# Tuning a minibinder against a Thermococcus DUF4258 protein

The target is a DUF4258 domain-containing protein from Thermococcus: MVEVRFTGHAVEALRKREIAGEDVISALQNPDIRAVDMLTGHFIAVKKNGRWLVVVYDAAHEGIEVVTVYEVSRKTQIERRIKKGRWVEV

The starting binder has 76 residues: MLKYKSKNSRLLILEIQFKVGNKKPKTFFGPPYIIPEDESEEKIEKIKEEEKKKTLKVIRKKYGDFEVVKVIFKLN

A model of the two together, with the target as the first chain:
């Protein structure tokens, strides 16, 4: 059993951007891309489901905490962050 | 509070304690992996080794040269 918690900020992001929590869980389970954000230390999971869903999350001893979520329309927005070294693919 | 539970899966968490020079040890978590509950022990060990290697590379990129103090895997 894996528990995934959402911060208050993440819950608001889901509502504002009309992102289904189930899509966030899917991205965490089966990402197309996983990375570390070298600036913040957060983990990044990216999944294409129509648009490119980006899940920003932390590890905890007993679960996962989603910090925020958003979508981008083009993969190049993701590829640029990796190319710049902001996100390091893992 | 919004919570989801994923049935038939386990969470693999990697924690590395490391130090840079003579400074206080720091902790770095590797990316958590959601693993099928029925995954083989052999594949789990391969995942652990690969995740350790990747996480050490990230630590090196962020902090430079370092010494590993402790490596902890938790599989819930």
């Amino acid at each position: 059993m894996v528990e995934v918690r959402f911060t208050g900020h993440a819950v608001e992001a889901l509502r504002k951007r009309e992102i289904a929590g189930e899509d966030v869980i899917s991205a965490l389970q089966n990402p197309d891309i996983r990375a570390v954000d070298m600036l913040t230390g957060h983990f990044i999971a990216v999944k294409k489901n129509g648009r490119w869903l980006v899940v920003v999350y932390d590890a905890a001893h007993e679960g996962i905490e989603v910090v925020t979520v958003y979508e981008v329309s083009r993969k190049t927005q993701i590829e640029r962050r990796i190319k710049k070294g902001r996100w390091v693919e893992v | 509070m919004l919570k989801y539970k994923s049935k038939n899966s386990r969470l693999l968490i990697l924690e590395i304690q490391f130090k840079v020079g003579n400074k206080k040890p720091k902790t770095f978590f590797g990316p958590p992996y959601i693993i099928p509950e029925d995954e083989s022990e052999e594949k789990i060990e391969k995942i652990k080794e690969e995740e350790k290697k990747k996480t050490l590379k990230v630590i090196r990129k962020k902090y430079g040269d370092f010494e590993v103090v402790k490596v902890i895997f938790k599989l819930n």

The binder's first strand pairs with the target's N-terminal strand through backbone hydrogen bonds to Val2, Val4 and Phe6, beside a target helix carrying Ile25 and Gln29. A binder loop rests on target Phe43, Tyr57, Ala59 and Ile64, and the binder's helix reaches target Arg34, Val36, Met38 and the C-terminus.

Every structure and binding outcome here is computed, not measured.

## 1. Gly30→Ile

Should Gly30→Ile be considered a gain-of-binding mutation?

Result: No, it is predicted to lose binding. Binder Gly30 sits in a loop, just grazing target Phe43. The isoleucine design has no reliably modelled placement, so contacts cannot explain the loss. The loop may need glycine's small size or backbone freedom.

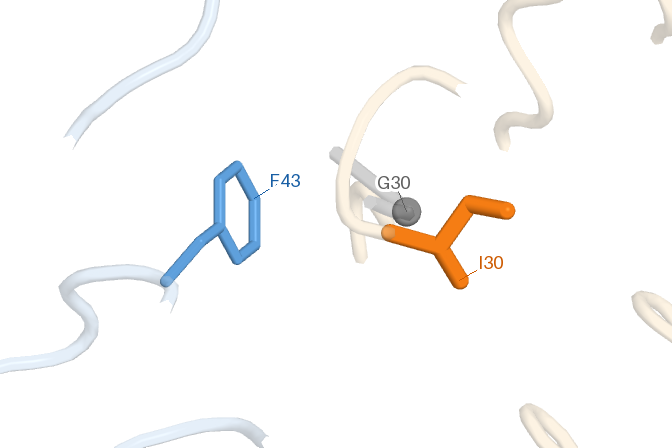
Gly30→Ile near target Phe43, with the old residue gray, the new one orange and target residues blue. Throughout, dashed lines are the polar contacts of just the one model drawn; the text counts only contacts that most of the models share.

## 2. Lys5→Leu

Which binds more tightly, Lys5→Leu or the starting design?

Result: Neither; they are predicted to be equivalent. On the binder's first strand, Lys5 lies against target Met1. Leucine keeps that contact and adds target Glu3, while binder Lys7 slips off Met1. Lysine stays.

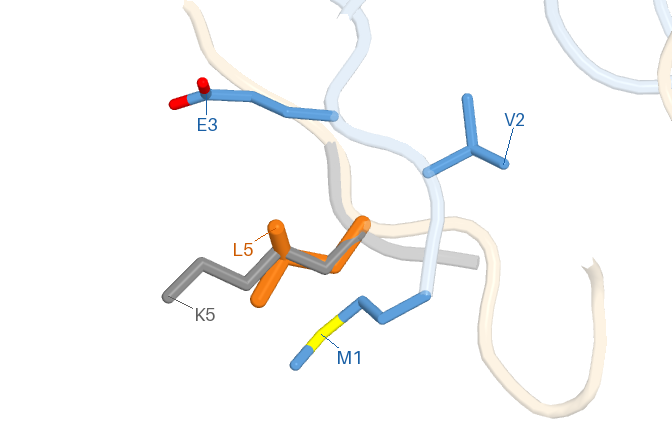
Lys5→Leu with target Met1, Val2 and Glu3.

## 3. Ser9→Thr

Does Ser9→Thr sacrifice binding strength?

Result: No, predicted strength is preserved. Ser9, on the binder's second strand, forms a backbone hydrogen bond with target Met1. Threonine keeps it despite the added methyl group, though binder Lys7 loses touch with Met1. Serine stays.

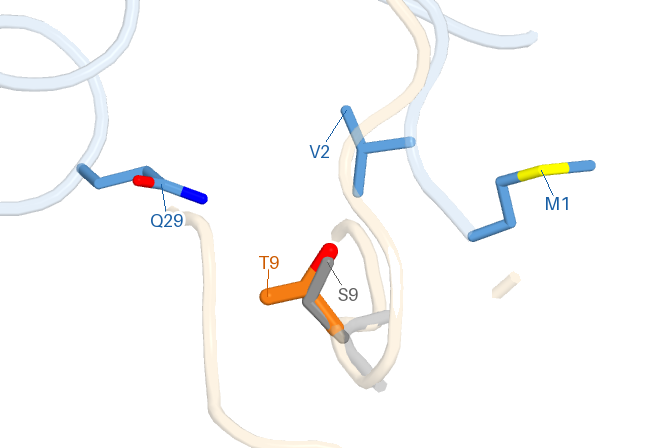
Ser9→Thr with target Met1, Val2 and Gln29.

## 4. Lys7→Ser

What is the predicted effect of Lys7→Ser on binding?

Result: None. Shortening this binder loop residue removes most of its contact with target Met1. Binder Ser6 also loses its hydrogen bond to target Gln29, while binder Lys5 picks up target Glu3. The long side chain seems dispensable, but a tie is not carried forward.

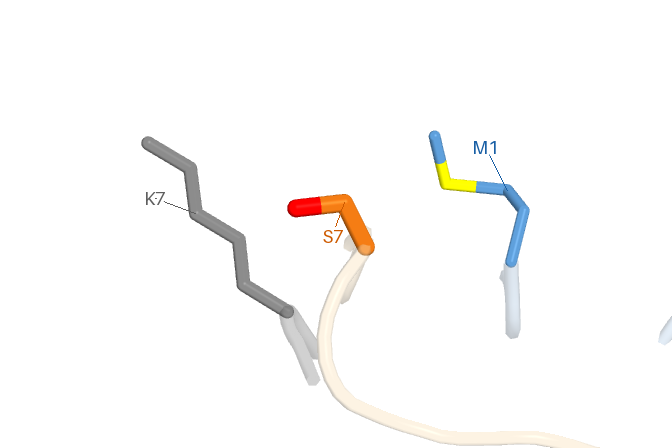
Lys7→Ser beside target Met1.

## 5. Leu2→Tyr

Can Leu2→Tyr out-bind the best design so far?

Result: No, the prediction is a tie. Near the binder's N-terminus, both residues make a backbone hydrogen bond with target Phe6 and nestle against Phe6 and Val11. The larger ring finds no new partner, and binder Lys7 drifts from target Met1.

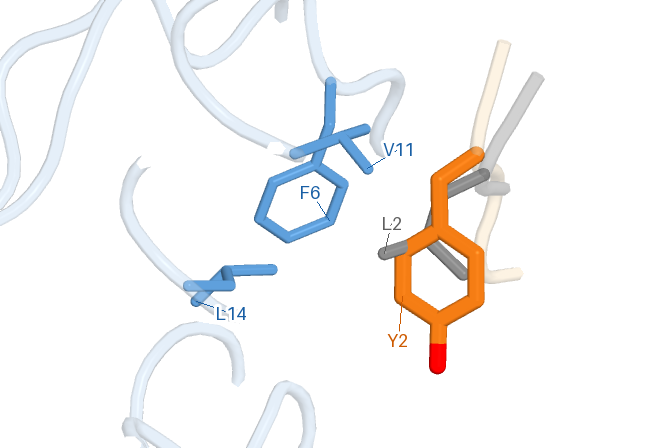
Leu2→Tyr with target Phe6, Val11 and Leu14.

## 6. Tyr4→Phe

Does Tyr4→Phe count as a gain in binding?

Result: No, it is predicted to be neutral. On the binder's first strand, phenylalanine keeps tyrosine's backbone bond to target Val4 and its fit against Phe6, Gly21 and Ile25. The hydroxyl apparently adds little to what the ring provides.

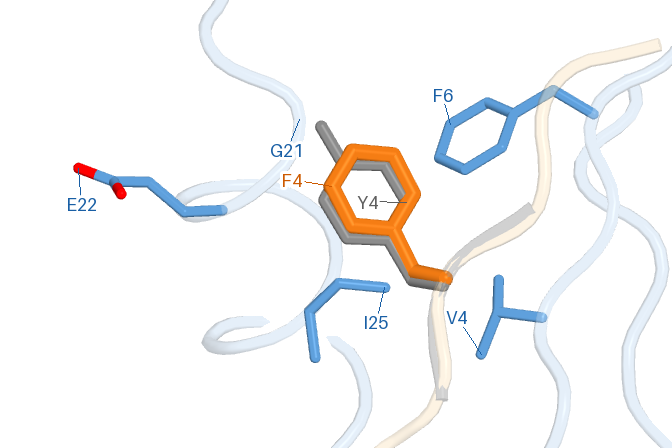
Tyr4→Phe with target Val4, Phe6, Gly21, Glu22 and Ile25.

## 7. Leu2→Glu

Which holds the target more tightly, Leu2→Glu or the best design so far?

Result: Neither, by prediction. Glutamate gives up leucine's hydrophobic contacts with target Phe6 and Val11 but retains the backbone bond to Phe6. Together with the tyrosine design, this suggests that the side chain at binder position 2 matters little.

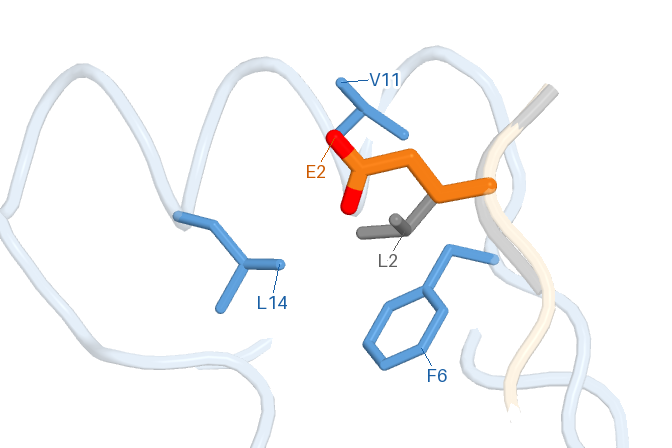
Leu2→Glu with target Phe6, Val11 and Leu14.

## 8. Ser6→Leu

Does Ser6→Leu cost binding strength?

Result: No, predicted strength improves greatly. On the binder's first strand, serine hydrogen-bonds to target Gln29. Leucine gives that up, keeps the backbone bond to target Val2, and settles among Val2, Val4, Ile25 and Gln29. Binder Ser9 gains contact with target Val2 as binder Ile34 loses it, and binder Lys7 leaves target Met1.

Leucine probably fills a largely nonpolar hollow between the target's strand and helix, where burying surface is worth more than serine's hydrogen bond. The mutation is carried forward.

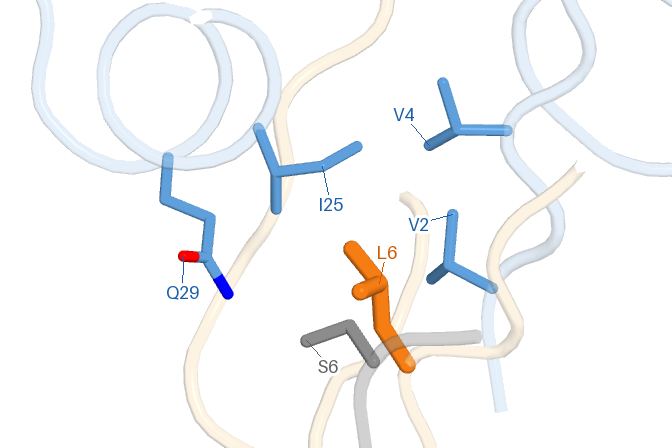
Ser6→Leu with target Val2, Val4, Ile25 and Gln29.

## 9. Pro32→Ile

Which word sums up the predicted binding effect of Pro32→Ile?

Result: Decline, and a steep one. In the binder's loop, Pro32 sits against target Phe43, Tyr57, Ala59 and Ile64. Isoleucine keeps these partners and adds a backbone hydrogen bond to target Arg34, but binder Pro31 loses target Phe43. That hardly explains so large a drop; proline's rigid ring may hold the loop in shape.

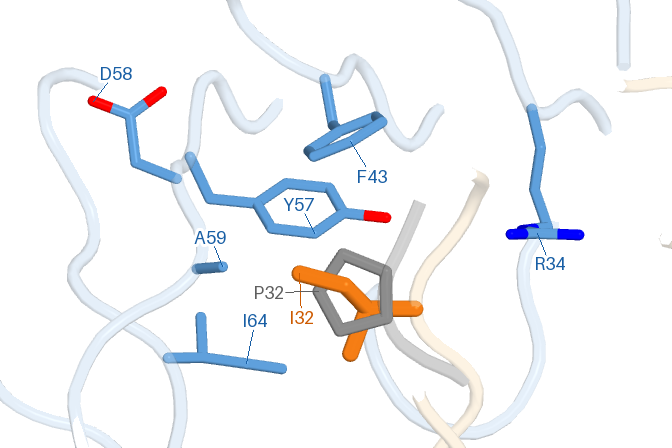
Pro32→Ile with target Arg34, Phe43, Tyr57, Ala59 and Ile64.

## 10. Lys62→Asn

Can Lys62→Asn beat the best design so far?

Result: No, it is predicted to fall short. From the binder's helix, Lys62 leans on target Met38. Asparagine scarcely reaches it, and binder Val58 loses Met38 too. Lysine's long hydrocarbon stem likely suits methionine better than a short polar amide does.

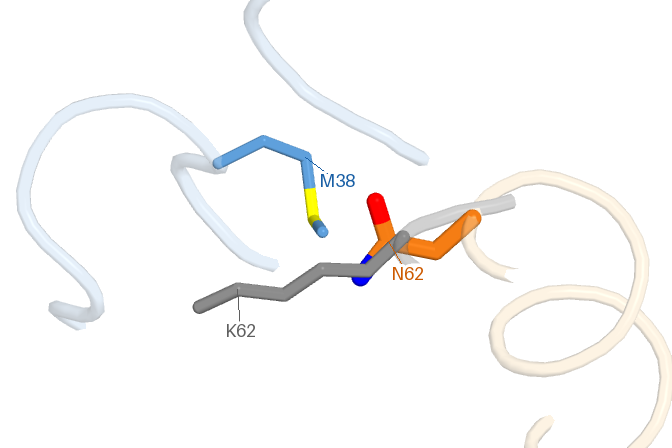
Lys62→Asn beside target Met38.

## 11. Tyr33→Gln

Is Tyr33→Gln a gain-of-binding mutation?

Result: No, predicted binding is about the same. Tyr33, on the binder's fourth strand, rests against target Arg34. Glutamine does too, and adds a hydrogen bond to it. Binder Phe28, Phe29 and Pro31 gain contacts, while binder Pro32 loses target Ile64 and binder Val58 loses target Met38. These shifts may cancel out.

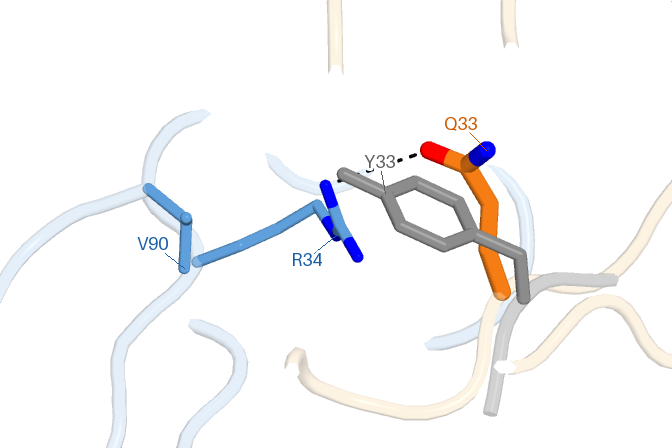
Tyr33→Gln with target Arg34 and Val90.

## 12. Lys54→Trp

Which binds more tightly, Lys54→Trp or the best design so far?

Result: Neither; the modelled binding looks equivalent. Lys54, on the binder's helix, touches target Val90 and hydrogen-bonds to its backbone, but lies near the similarly positive target Arg34. Tryptophan removes that repulsion and still touches Val90. Losing the hydrogen bond, and binder Glu51's salt bridge to Arg34, may offset the relief.

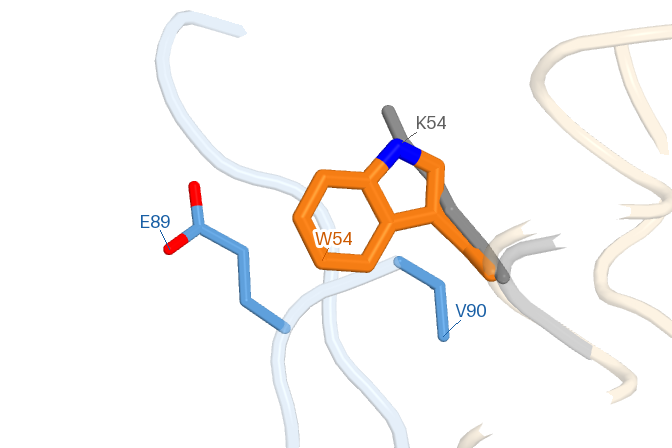
Lys54→Trp with target Glu89 and Val90.

## 13. Phe29→Gln

Does Phe29→Gln sacrifice binding strength?

Result: No, predicted strength improves. On the binder's third strand, Phe29 only brushes target Phe43, and glutamine similarly skims Phe43 and Ala59. These faint contacts do not explain the gain. Binder Lys54 no longer crowds the positive charge of target Arg34, which may help. The mutation is kept alongside Leu6.

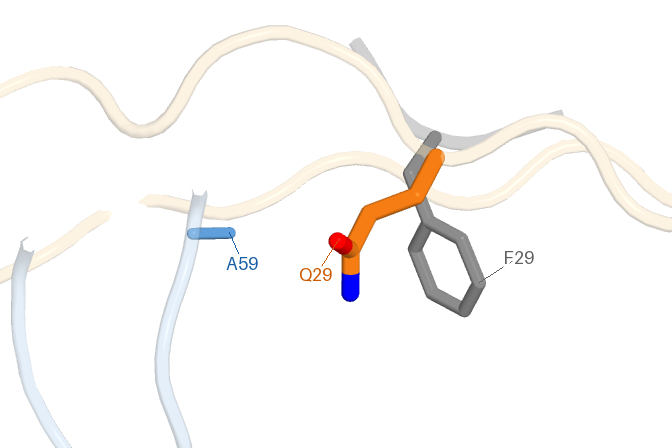
Phe29→Gln near target Ala59.

## 14. Lys7→Ile

What binding change is predicted for Lys7→Ile?

Result: None. In the best design so far, this binder loop lysine hardly meets target Met1, and isoleucine does no more. As with serine, the position seems too peripheral to matter.

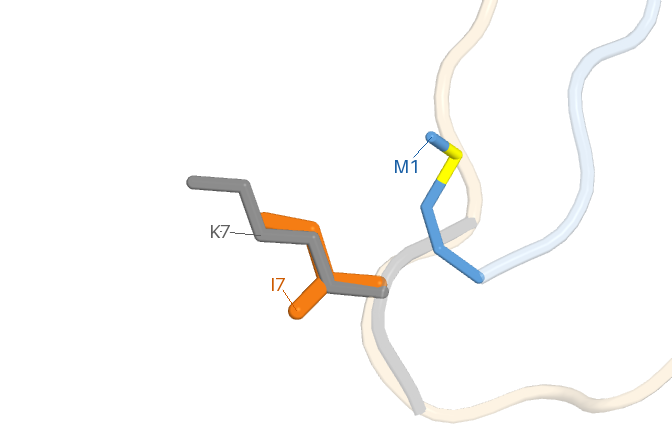
Lys7→Ile beside target Met1.

## 15. Ser9→Ile

Can Ser9→Ile out-bind the best design so far?

Result: No, its predicted binding falls short. Isoleucine keeps serine's contact with target Val2 but loses the backbone bond to Met1, and binder Lys54 again approaches target Arg34. Threonine, also branched, kept that bond, so isoleucine's extra bulk or missing hydroxyl is a likelier cause than branching.

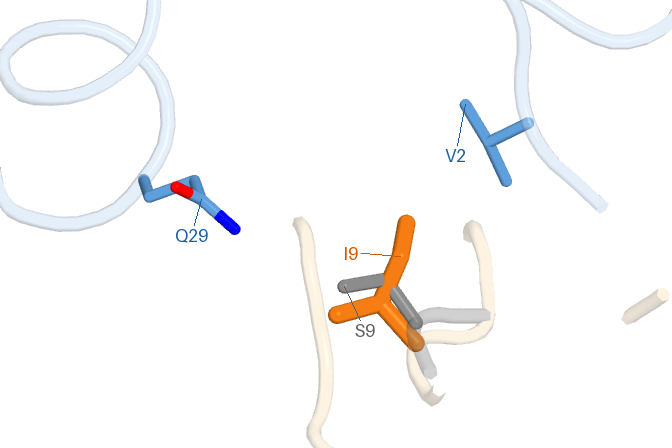
Ser9→Ile with target Val2 and Gln29.

## 16. Lys5→Gln

Should Lys5→Gln be considered a gain in binding?

Result: No, it is computed to be neutral. Glutamine preserves lysine's contact with target Met1 and also touches and hydrogen-bonds to Glu3. Such a bond may gain little because it replaces bonds to water.

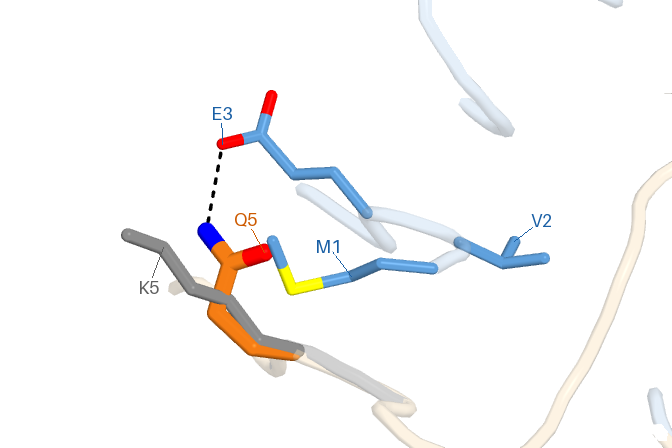
Lys5→Gln with target Met1, Val2 and Glu3.

## 17. Lys5→Ile

Which binds better, Lys5→Ile or the best design so far?

Result: Neither is predicted to have the edge. Like leucine and glutamine, isoleucine adds target Glu3 to the existing Met1 contact. Binder position 5 seems equally content with charged, polar and hydrophobic side chains.

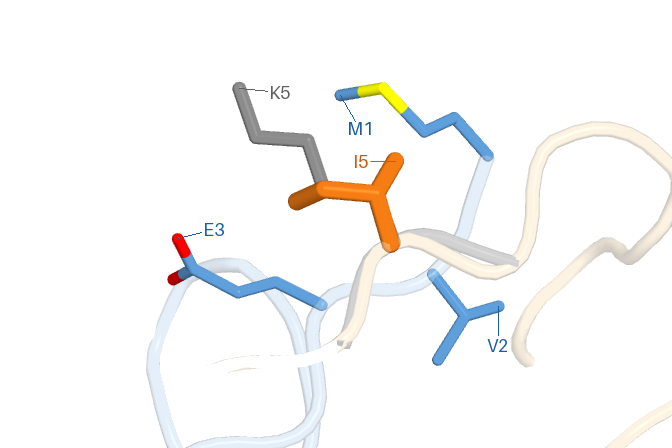
Lys5→Ile with target Met1, Val2 and Glu3.

## 18. Tyr33→Leu

Does Tyr33→Leu give up binding strength?

Result: No, predicted strength improves. Leucine loses most of tyrosine's contact with target Arg34, binder Pro31 leaves target Val90, and binder Lys54 sits near Arg34 again. None of this explains a gain. Since glutamine only tied, a compact nonpolar residue may suit this binder strand better. The mutation is kept.

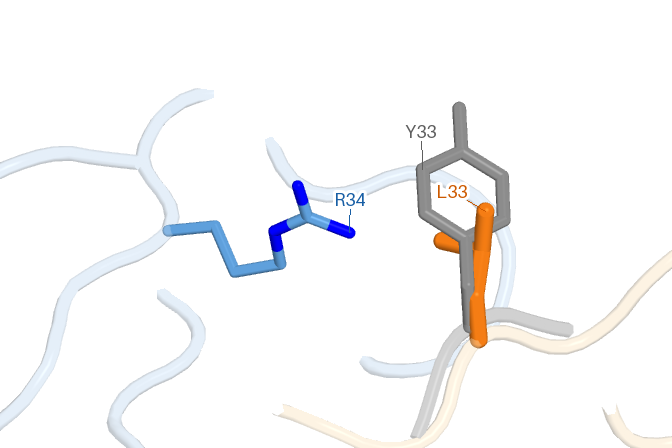
Tyr33→Leu beside target Arg34.

## What this target wants

The best design overall is Ser6→Leu/Phe29→Gln/Tyr33→Leu, predicted to bind far better than the start: MLKYKLKNSRLLILEIQFKVGNKKPKTFQGPPLIIPEDESEEKIEKIKEEEKKKTLKVIRKKYGDFEVVKVIFKLN

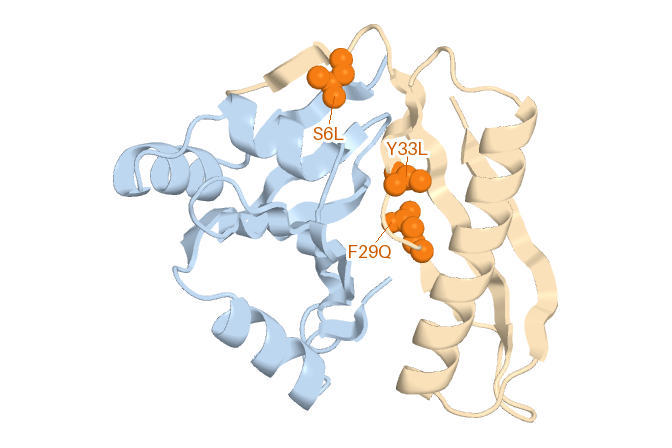
The final complex, with the target pale blue, the binder pale orange and the side chains that differ from the start as orange spheres.

The predictions favor a binder that pairs its backbone with the target's N-terminal segment through positions 2, 4, 6 and 9. The largest gain comes from hydrophobic Leu6, set against target Val2, Val4 and Ile25. Binder position 4 accepts tyrosine or phenylalanine, and position 9 prefers serine or threonine to isoleucine. Positions 2, 5 and 7 tolerate every replacement tried.

Elsewhere on the binder, the predictions favor Gly30 and Pro32 in the loop by target Phe43, and a long side chain such as Lys62 against target Met38. Glutamine at 29 and leucine at 33 outperform the original aromatic residues despite little direct contact.

The changes to avoid are isoleucine in place of the loop's Gly30 or Pro32, a residue at 9 that disrupts the backbone bond, and a short polar residue at 62. An extra contact or hydrogen bond alone is no guarantee of better predicted binding.